Fitting a minibinder to a Roseivirga thioesterase domain

How does a small helical protein hold on to a surface crowded with charge? The site on our target, a thioesterase domain-containing protein from Roseivirga, scatters a few greasy side chains among lysines, arginines and glutamates. Covering the greasy ones means accommodating neighbours that are comfortable in water. Every structure and change in binding here comes from computation, not measurement.

The target: MSLEHYRNLENMFHAAPIQKILSGAEMKVSEGKATYKLAIKQDYFHAAEAMHGAIYFKMLDDAAYFAAASMESTYFLLTKTYNIEFIRPVLIDQLIAVGEIISVEENRFLSKSSIQNSARKVVATGEGIFVRSKKLLANQGGYLPLI

The starting binder, with two helices facing it: GRAEVKRLDRQYSQVSVEIFKLFKEHEPLDKIEAALAAAGISPSSPLGKAVSAIEAAKIAEYDRLDARDTELKKQLYAAMAAFAASGDDDDDDQ

This is the structural model for those sequences.
């Protein structure tokens, strides 16, 4: 996979409108891998004052998604399924999600991901299946050739 | 030029390999700490202190890798911007 592809994927991540809500997020993509950093704010809490499950999913899904997307330079991928295990609650903290490709198959991509807190405790894990959409990466906002 | 961008990108990608290796090493320690707590073994015991010391060393190692990663990202994106602005026409075979 070309060096431009990984940097273009990072640009696409940061340009996505959702990132204005989850501001300060940082995505790094390399071959078959992704790292997603996020500082957790009180705005992300549910009524019982801990991080909402949706934020766990966002971090787990995108980390696994971009690991899979690193293996596909033509089509925009979609999450088909994702299974999550919630392990620890999260309060105000710095989280790191890591995603890794498991297999690249003809009709799908299988990836796993996990989130660690600042004490390096695993707070959630999961795995997902991703599939090609009809949309070309080249047409998506933020995905631009560097050269 | 393009050769400098390729060099920095390889170094930047290599830090990911090191970070992922470190993350996989943390998973067993987390389970060990949970098992010690379940067994009532004090964090201040010799065994508890040994596990804590290994954990602290791995956290320090991550912090060092993260700092290097941040610096390489800065250098890489500056090199990419300079290459795009210069209009240099380098062959990507090298």

Could Ser16His cost the binder some of its grip? No, the predicted grip tightens. On the first helix, serine offers a hydrogen bond to target Lys28. Histidine lies against the target's strand residues Lys28 to Ser30 and Lys33 to Thr35, hydrogen-bonding to Ser30 and Thr35. Its ring seems to fill space while satisfying both hydroxyls. This becomes the running best.

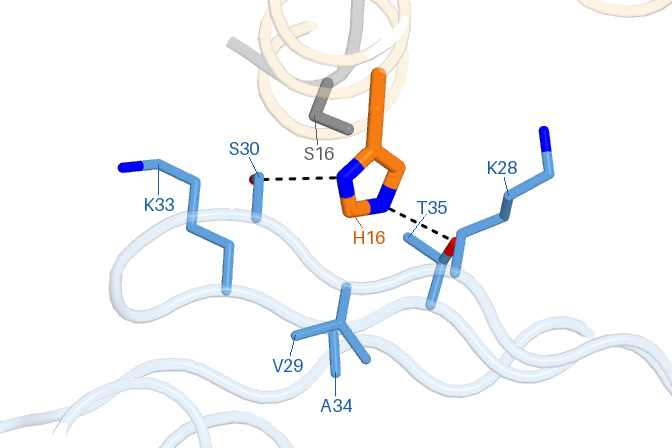
Ser16His beside target Lys28, Ser30 and Thr35, with the old side chain gray, the new one orange and target residues blue. Here and below, any dashes link polar atoms that lie close in one sampled model; some don't hold up in repeat predictions, and the text doesn't count them.

Does Tyr12Leu/Phe20Leu/Glu33Lys/Tyr77Gln compromise recognition? Yes, predicted recognition suffers badly, and no reliable complex emerges. Previously, binder Tyr12 rested on target Arg7 and Lys28, Phe20 covered target Val98, and Glu33 paired with target Lys121. Losing rings and reversing a charge could both hurt, but we cannot separate them.

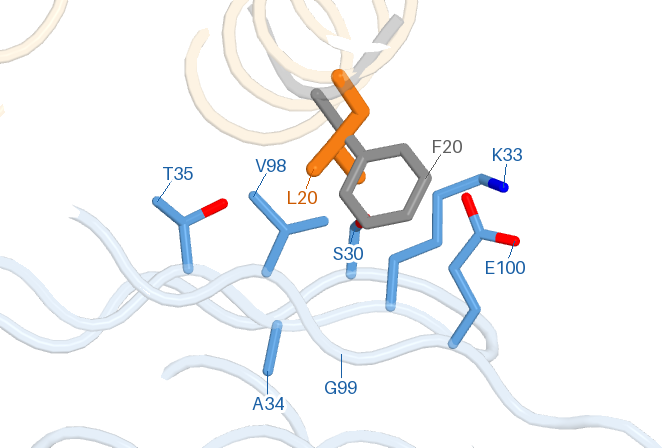
Phe20Leu near target Lys33, Val98 and Glu100.

Does Asp69Ser leave affinity intact? Yes, predicted affinity is about the same. This second-helix aspartate bridges to target Lys28 but also sits near target Glu26. Serine gives up attraction and repulsion together, which may cancel. The running best stands.

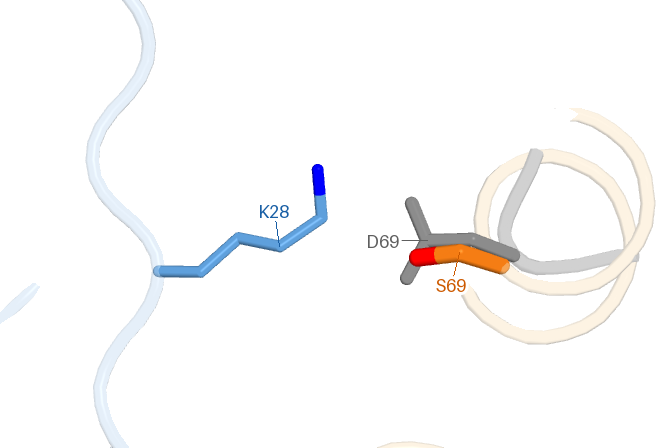
Asp69Ser beside target Lys28.

Could Glu27His loosen the grip? Yes, the modelled grip loosens. The first-helix glutamate hydrogen-bonds to target Ser114, whereas histidine only grazes target Val122. Perhaps the shorter, stiffer side chain gives up that bond without enough packing in return.

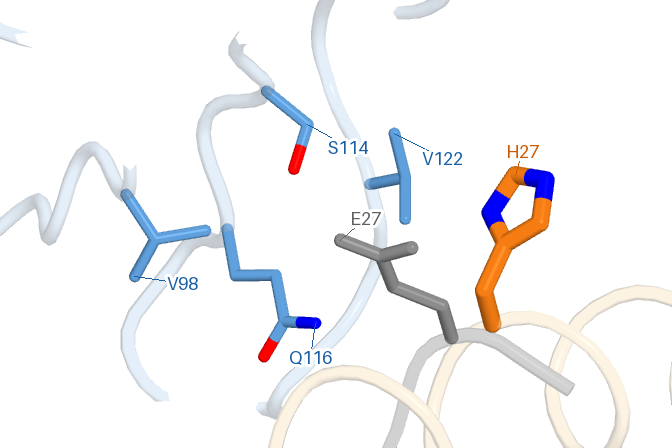
Glu27His among target Ser114, Gln116 and Val122.

Does Arg2His/His16Tyr/Asp30His/Glu33Asp compromise recognition? Yes, severely in the prediction, which finds no dependable pose. Binder Arg2 had no steady partner, but His16 had its two hydrogen bonds, and Asp30 and Glu33 paired with target Arg88 and Lys121. Tyrosine may be too large for the histidine's niche, though the altered acids could equally be responsible.

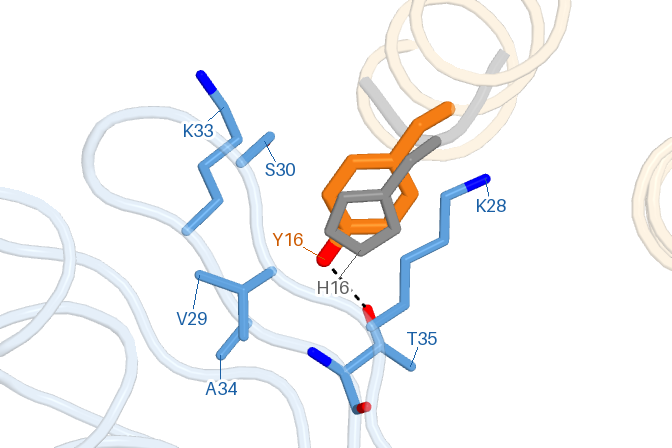
His16Tyr beside target Lys28, Ser30 and Thr35.

Does Asp9Val/Arg10Tyr/Tyr12Asp/Ile59Ser leave affinity intact? No, computed affinity drops sharply. Binder Val9 cannot keep the salt bridge to target Arg7, and Tyr10 merely adds packing on target Leu3. Asp12 picks up that arginine, but approaches the target's negative Glu10 and leaves its Lys28. Ser59 lets go of target Arg120. One replacement salt bridge apparently cannot repay all this.

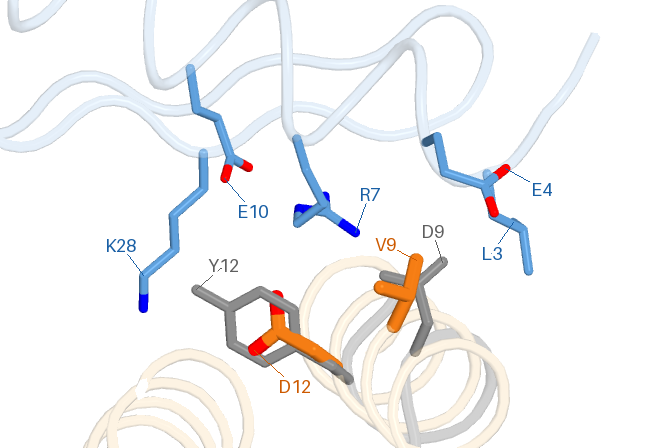
Asp9Val and Tyr12Asp near target Leu3, Arg7, Glu10 and Lys28.

Could Ile19Leu/Phe20Val/His26Leu/Asp69Ser cost some grip? No, the grip is predicted to tighten. Binder Leu19 now brushes target Lys28, the smaller Val20 still reaches target Lys33, Val98 and Glu100, and Leu26 takes over the packing on target Arg120. Nearby, binder Phe23 gains contact with target Ser114, suggesting a closer fit. Asp69Ser made little difference alone, and none of the others can be singled out. All four enter the running best.

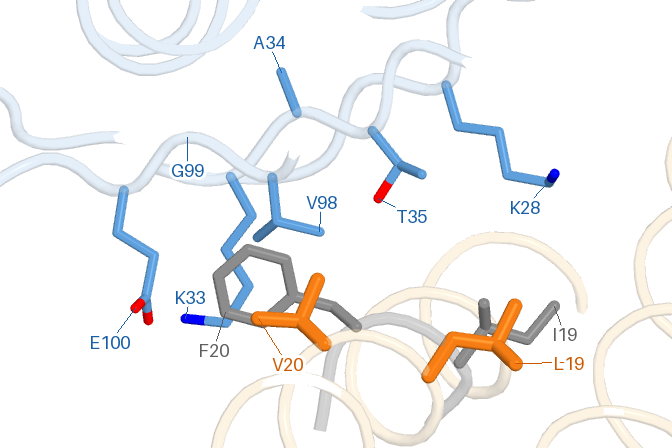
Phe20Val and Ile19Leu near target Lys28, Lys33, Val98 and Glu100.

Does Asp9Phe/Tyr12Lys/Ser13Asn/Glu55Met compromise recognition? Yes, predicted recognition falls steeply, with no trustworthy pose. The substitutions remove the acids that paired with target Arg7 and Lys121, and put a lysine where tyrosine lay between target Arg7 and Lys28. Those charge changes plausibly suit this basic surface poorly.

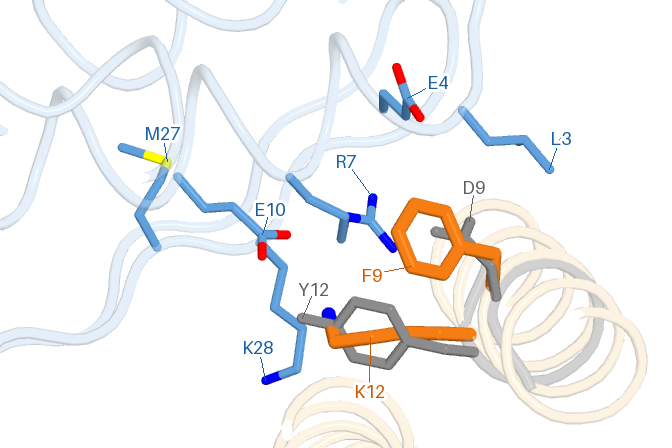
Asp9Phe and Tyr12Lys, laid onto the earlier design's pose, near target Arg7, Glu10 and Lys28.

Does Thr70Asp leave affinity intact? Yes, expected affinity hardly moves. The second-helix threonine has no lasting contact, while aspartate bridges to target Lys28 and Lys37 but comes near target Glu26. Again, attraction and repulsion may balance. We keep threonine.

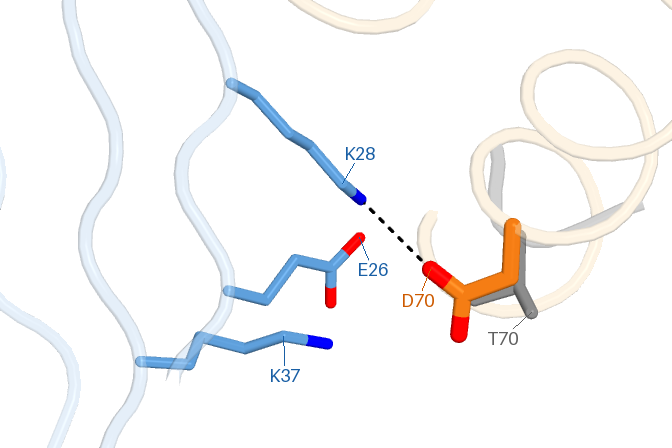
Thr70Asp among target Glu26, Lys28 and Lys37.

Could Asp9Gln/Arg10Glu/Val20Tyr/Phe23Asp weaken the hold? Yes, the modelled hold weakens greatly. Binder Gln9 reduces the salt bridge with target Arg7 to a hydrogen bond, Glu10 leans on target Leu3, and Tyr20 bonds to target Glu100. Asp23 pairs with target Arg120 but abandons phenylalanine's packing on target Ile96, Ser114 and Gln116. Setting a charge against greasy target Val98 is probably costly.

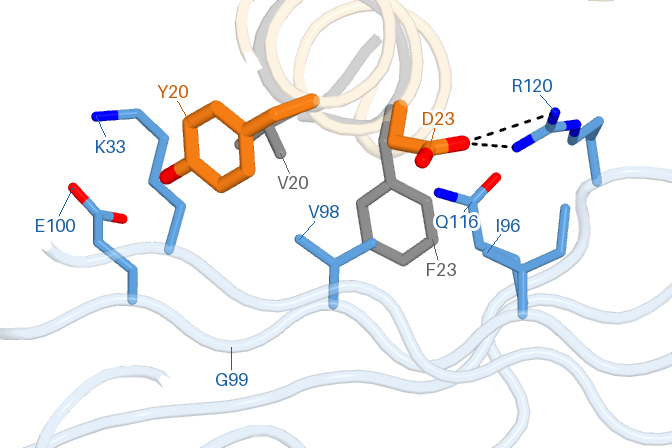
Phe23Asp and Val20Tyr near target Ile96, Val98, Glu100 and Arg120.

Does Ser13Asn by itself compromise recognition? No, predicted recognition is essentially unaffected. Serine only skims the target, and asparagine hydrogen-bonds to its Arg7 and Ser30, perhaps just replacing bonds to water. Serine stays, and the earlier loss involving this substitution probably owes more to its companions.

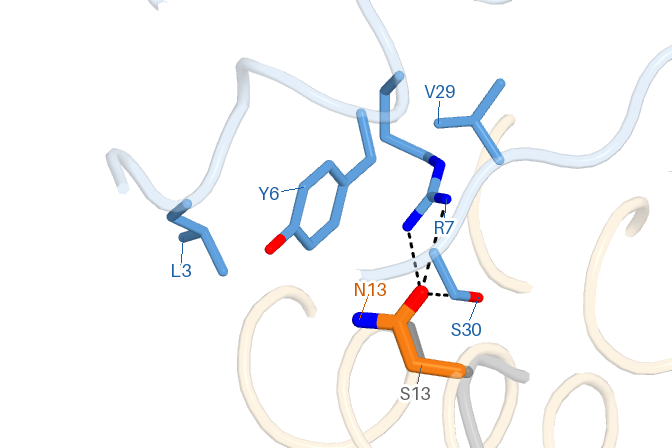
Ser13Asn beside target Leu3, Arg7 and Ser30.

Does Glu27Met leave affinity intact? Yes, computed affinity stays about level. Methionine loses the hydrogen bond to target Ser114, but packs against both that residue and target Val122. Recall that histidine fared worse here: reach and flexibility may matter more than charge. Glutamate remains.

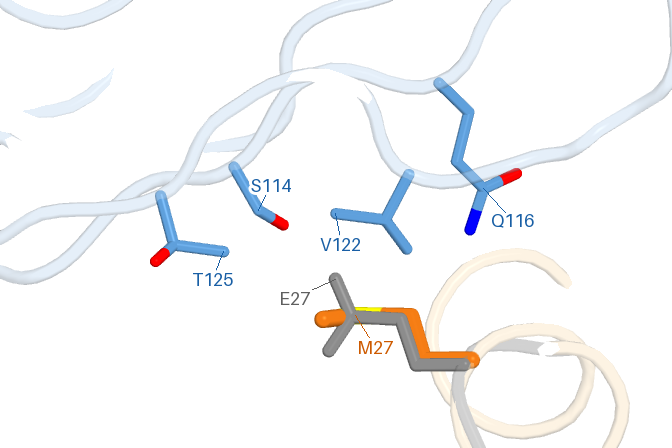
Glu27Met beside target Ser114 and Val122.

Could Leu19Ala/Glu33Arg/Glu55Gln/Leu76Ile cost some grip? Yes, the predicted grip slackens. The two leucines had only light contact with target Lys28 and Arg7, but both glutamates formed salt bridges with target Lys121. None of the replacements holds a steady contact, and leaving that loop lysine without these partners is the likeliest cost.

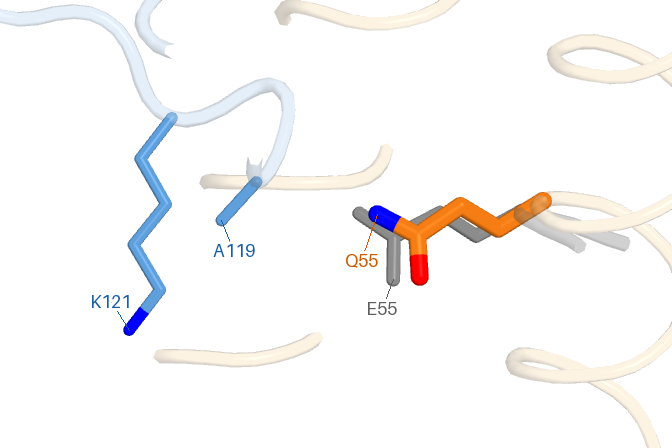
Glu55Gln near target Ala119 and Lys121.

Does Asp9Glu/Ser13Arg/Glu33Ser/Tyr62His compromise recognition? Yes, modelled recognition declines. Binder Glu9 preserves the bridge to target Arg7, and Arg13 reaches target Tyr6. However, Ser33 cannot bridge to target Lys121, and His62 exchanges packing on target Ile96 and Arg120 for a hydrogen bond to the arginine. Either loss could contribute.

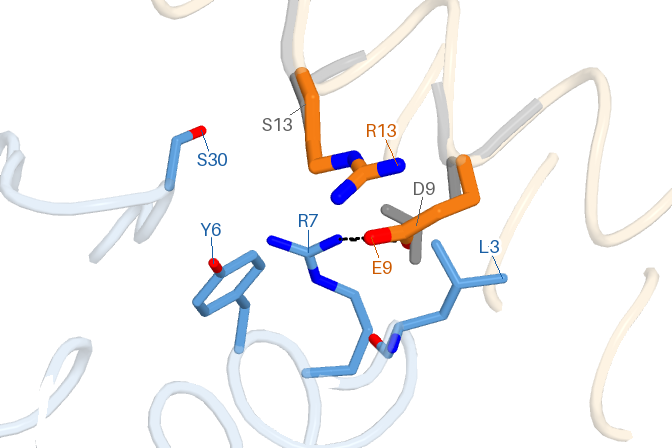
Asp9Glu and Ser13Arg near target Leu3, Tyr6 and Arg7.

Does Phe23Ile/Glu27Phe/Ile59Glu/Leu76Phe leave affinity intact? No, predicted affinity drops. Binder Ile23 still covers target Ile96 and Val98 but no longer packs on Ser114 or Gln116, and Phe27 forfeits the hydrogen bond to target Ser114. Glu59 gains a bridge to target Arg120, and Phe76 meets target Glu4 and Arg7. These peripheral gains seem not to offset the central losses.

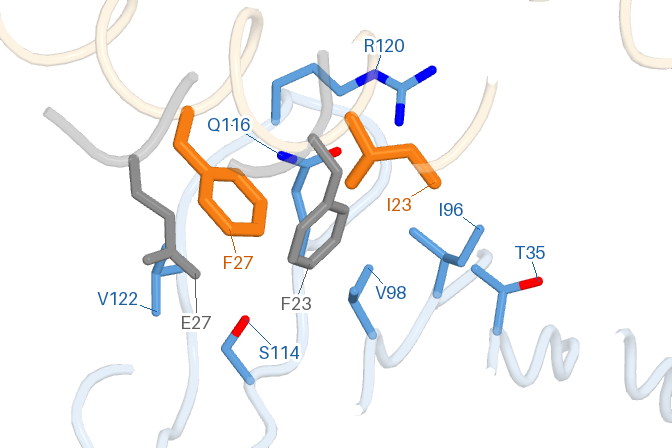
Phe23Ile and Glu27Phe near target Ile96, Val98, Ser114 and Val122.

Could Leu19Asn/Val20Tyr/Phe23Tyr/Glu27Phe loosen the grip? Yes, the computed grip loosens a great deal. Binder Asn19 leaves target Lys28, the tyrosines add hydrogen bonds to target Glu100 and Ser114, and Phe27 lies on target Val122 and Thr125. Meanwhile binder His16 loses its packing on target Ser30 and Lys33. The added bulk may shift the helix, although the contacts do not fully explain so large a loss.

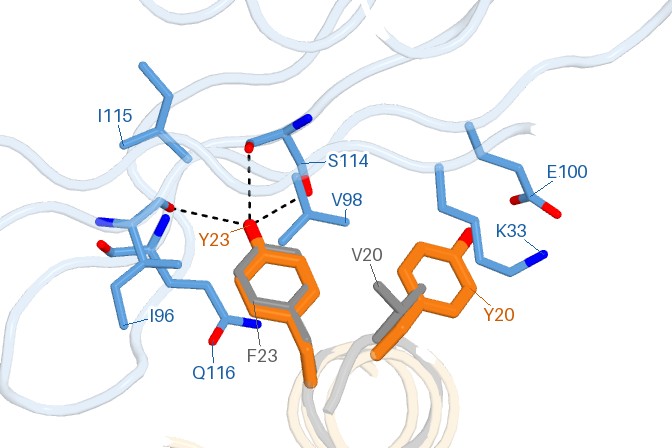
Phe23Tyr and Val20Tyr near target Val98, Glu100 and Ser114.

Does Val20Ala/Phe23His/Asp30Ile/Glu33Gly compromise recognition? Yes, predicted recognition is heavily compromised. Binder Ala20 falls short of target Val98 and Glu100, while His23 keeps most of the ring's contacts and bonds to target Ser114. Ile30 rests on target Arg120, surrendering the links to target Arg88 and the Val122 backbone, and Gly33 releases target Lys121. Packing and charge pairing are lost together, so both may matter.

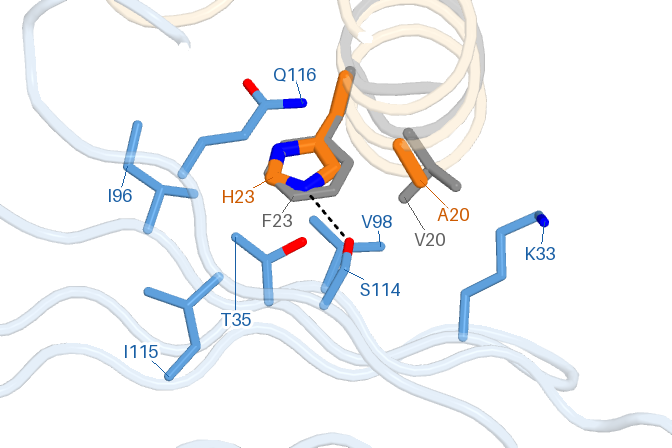
Phe23His and Val20Ala near target Lys33, Val98 and Ser114.

The best design overall comes from the seventh round. It carries Ser16His/Ile19Leu/Phe20Val/His26Leu/Asp69Ser, has a confidently modelled interface, and is predicted to bind far better than the start.

Its sequence: GRAEVKRLDRQYSQVHVELVKLFKELEPLDKIEAALAAAGISPSSPLGKAVSAIEAAKIAEYDRLDARSTELKKQLYAAMAAFAASGDDDDDDQ

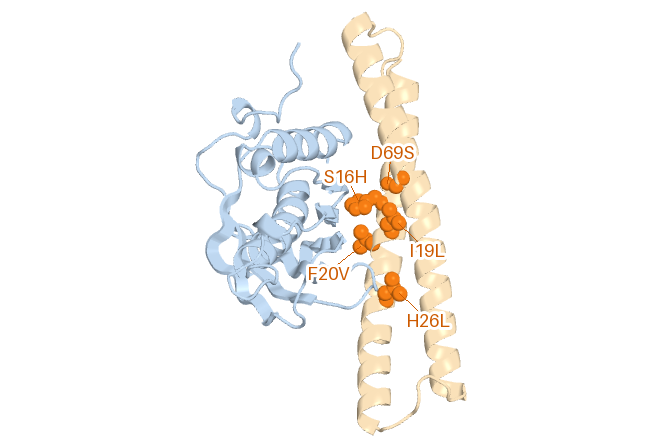
The final complex, target pale blue and binder pale orange, with side chains that differ from the start as orange spheres.

So what does this target want? The predictions favor a first helix with histidine at 16, bonding to target Ser30 and Thr35, the only gain traced to a single substitution. At binder position 27 they favor a long, flexible side chain over histidine. More tentatively, from grouped substitutions, they favor valine at 20 and phenylalanine at 23 over the target's Val98 and Ile96 patch, and tyrosine at 12 between target Arg7 and Lys28. Binder Leu26, Ile59 and Tyr62 supply packing around target Arg120, while acids at 9, 30, 33 and 55 meet target Arg7, Arg88 and Lys121.

The predictions argue against stripping those acids, putting charge on the greasy patch, or crowding it with tyrosines. They give little reward for extra polar contacts at binder positions 13 and 70, or for a salt bridge that arrives with a like-charged neighbour.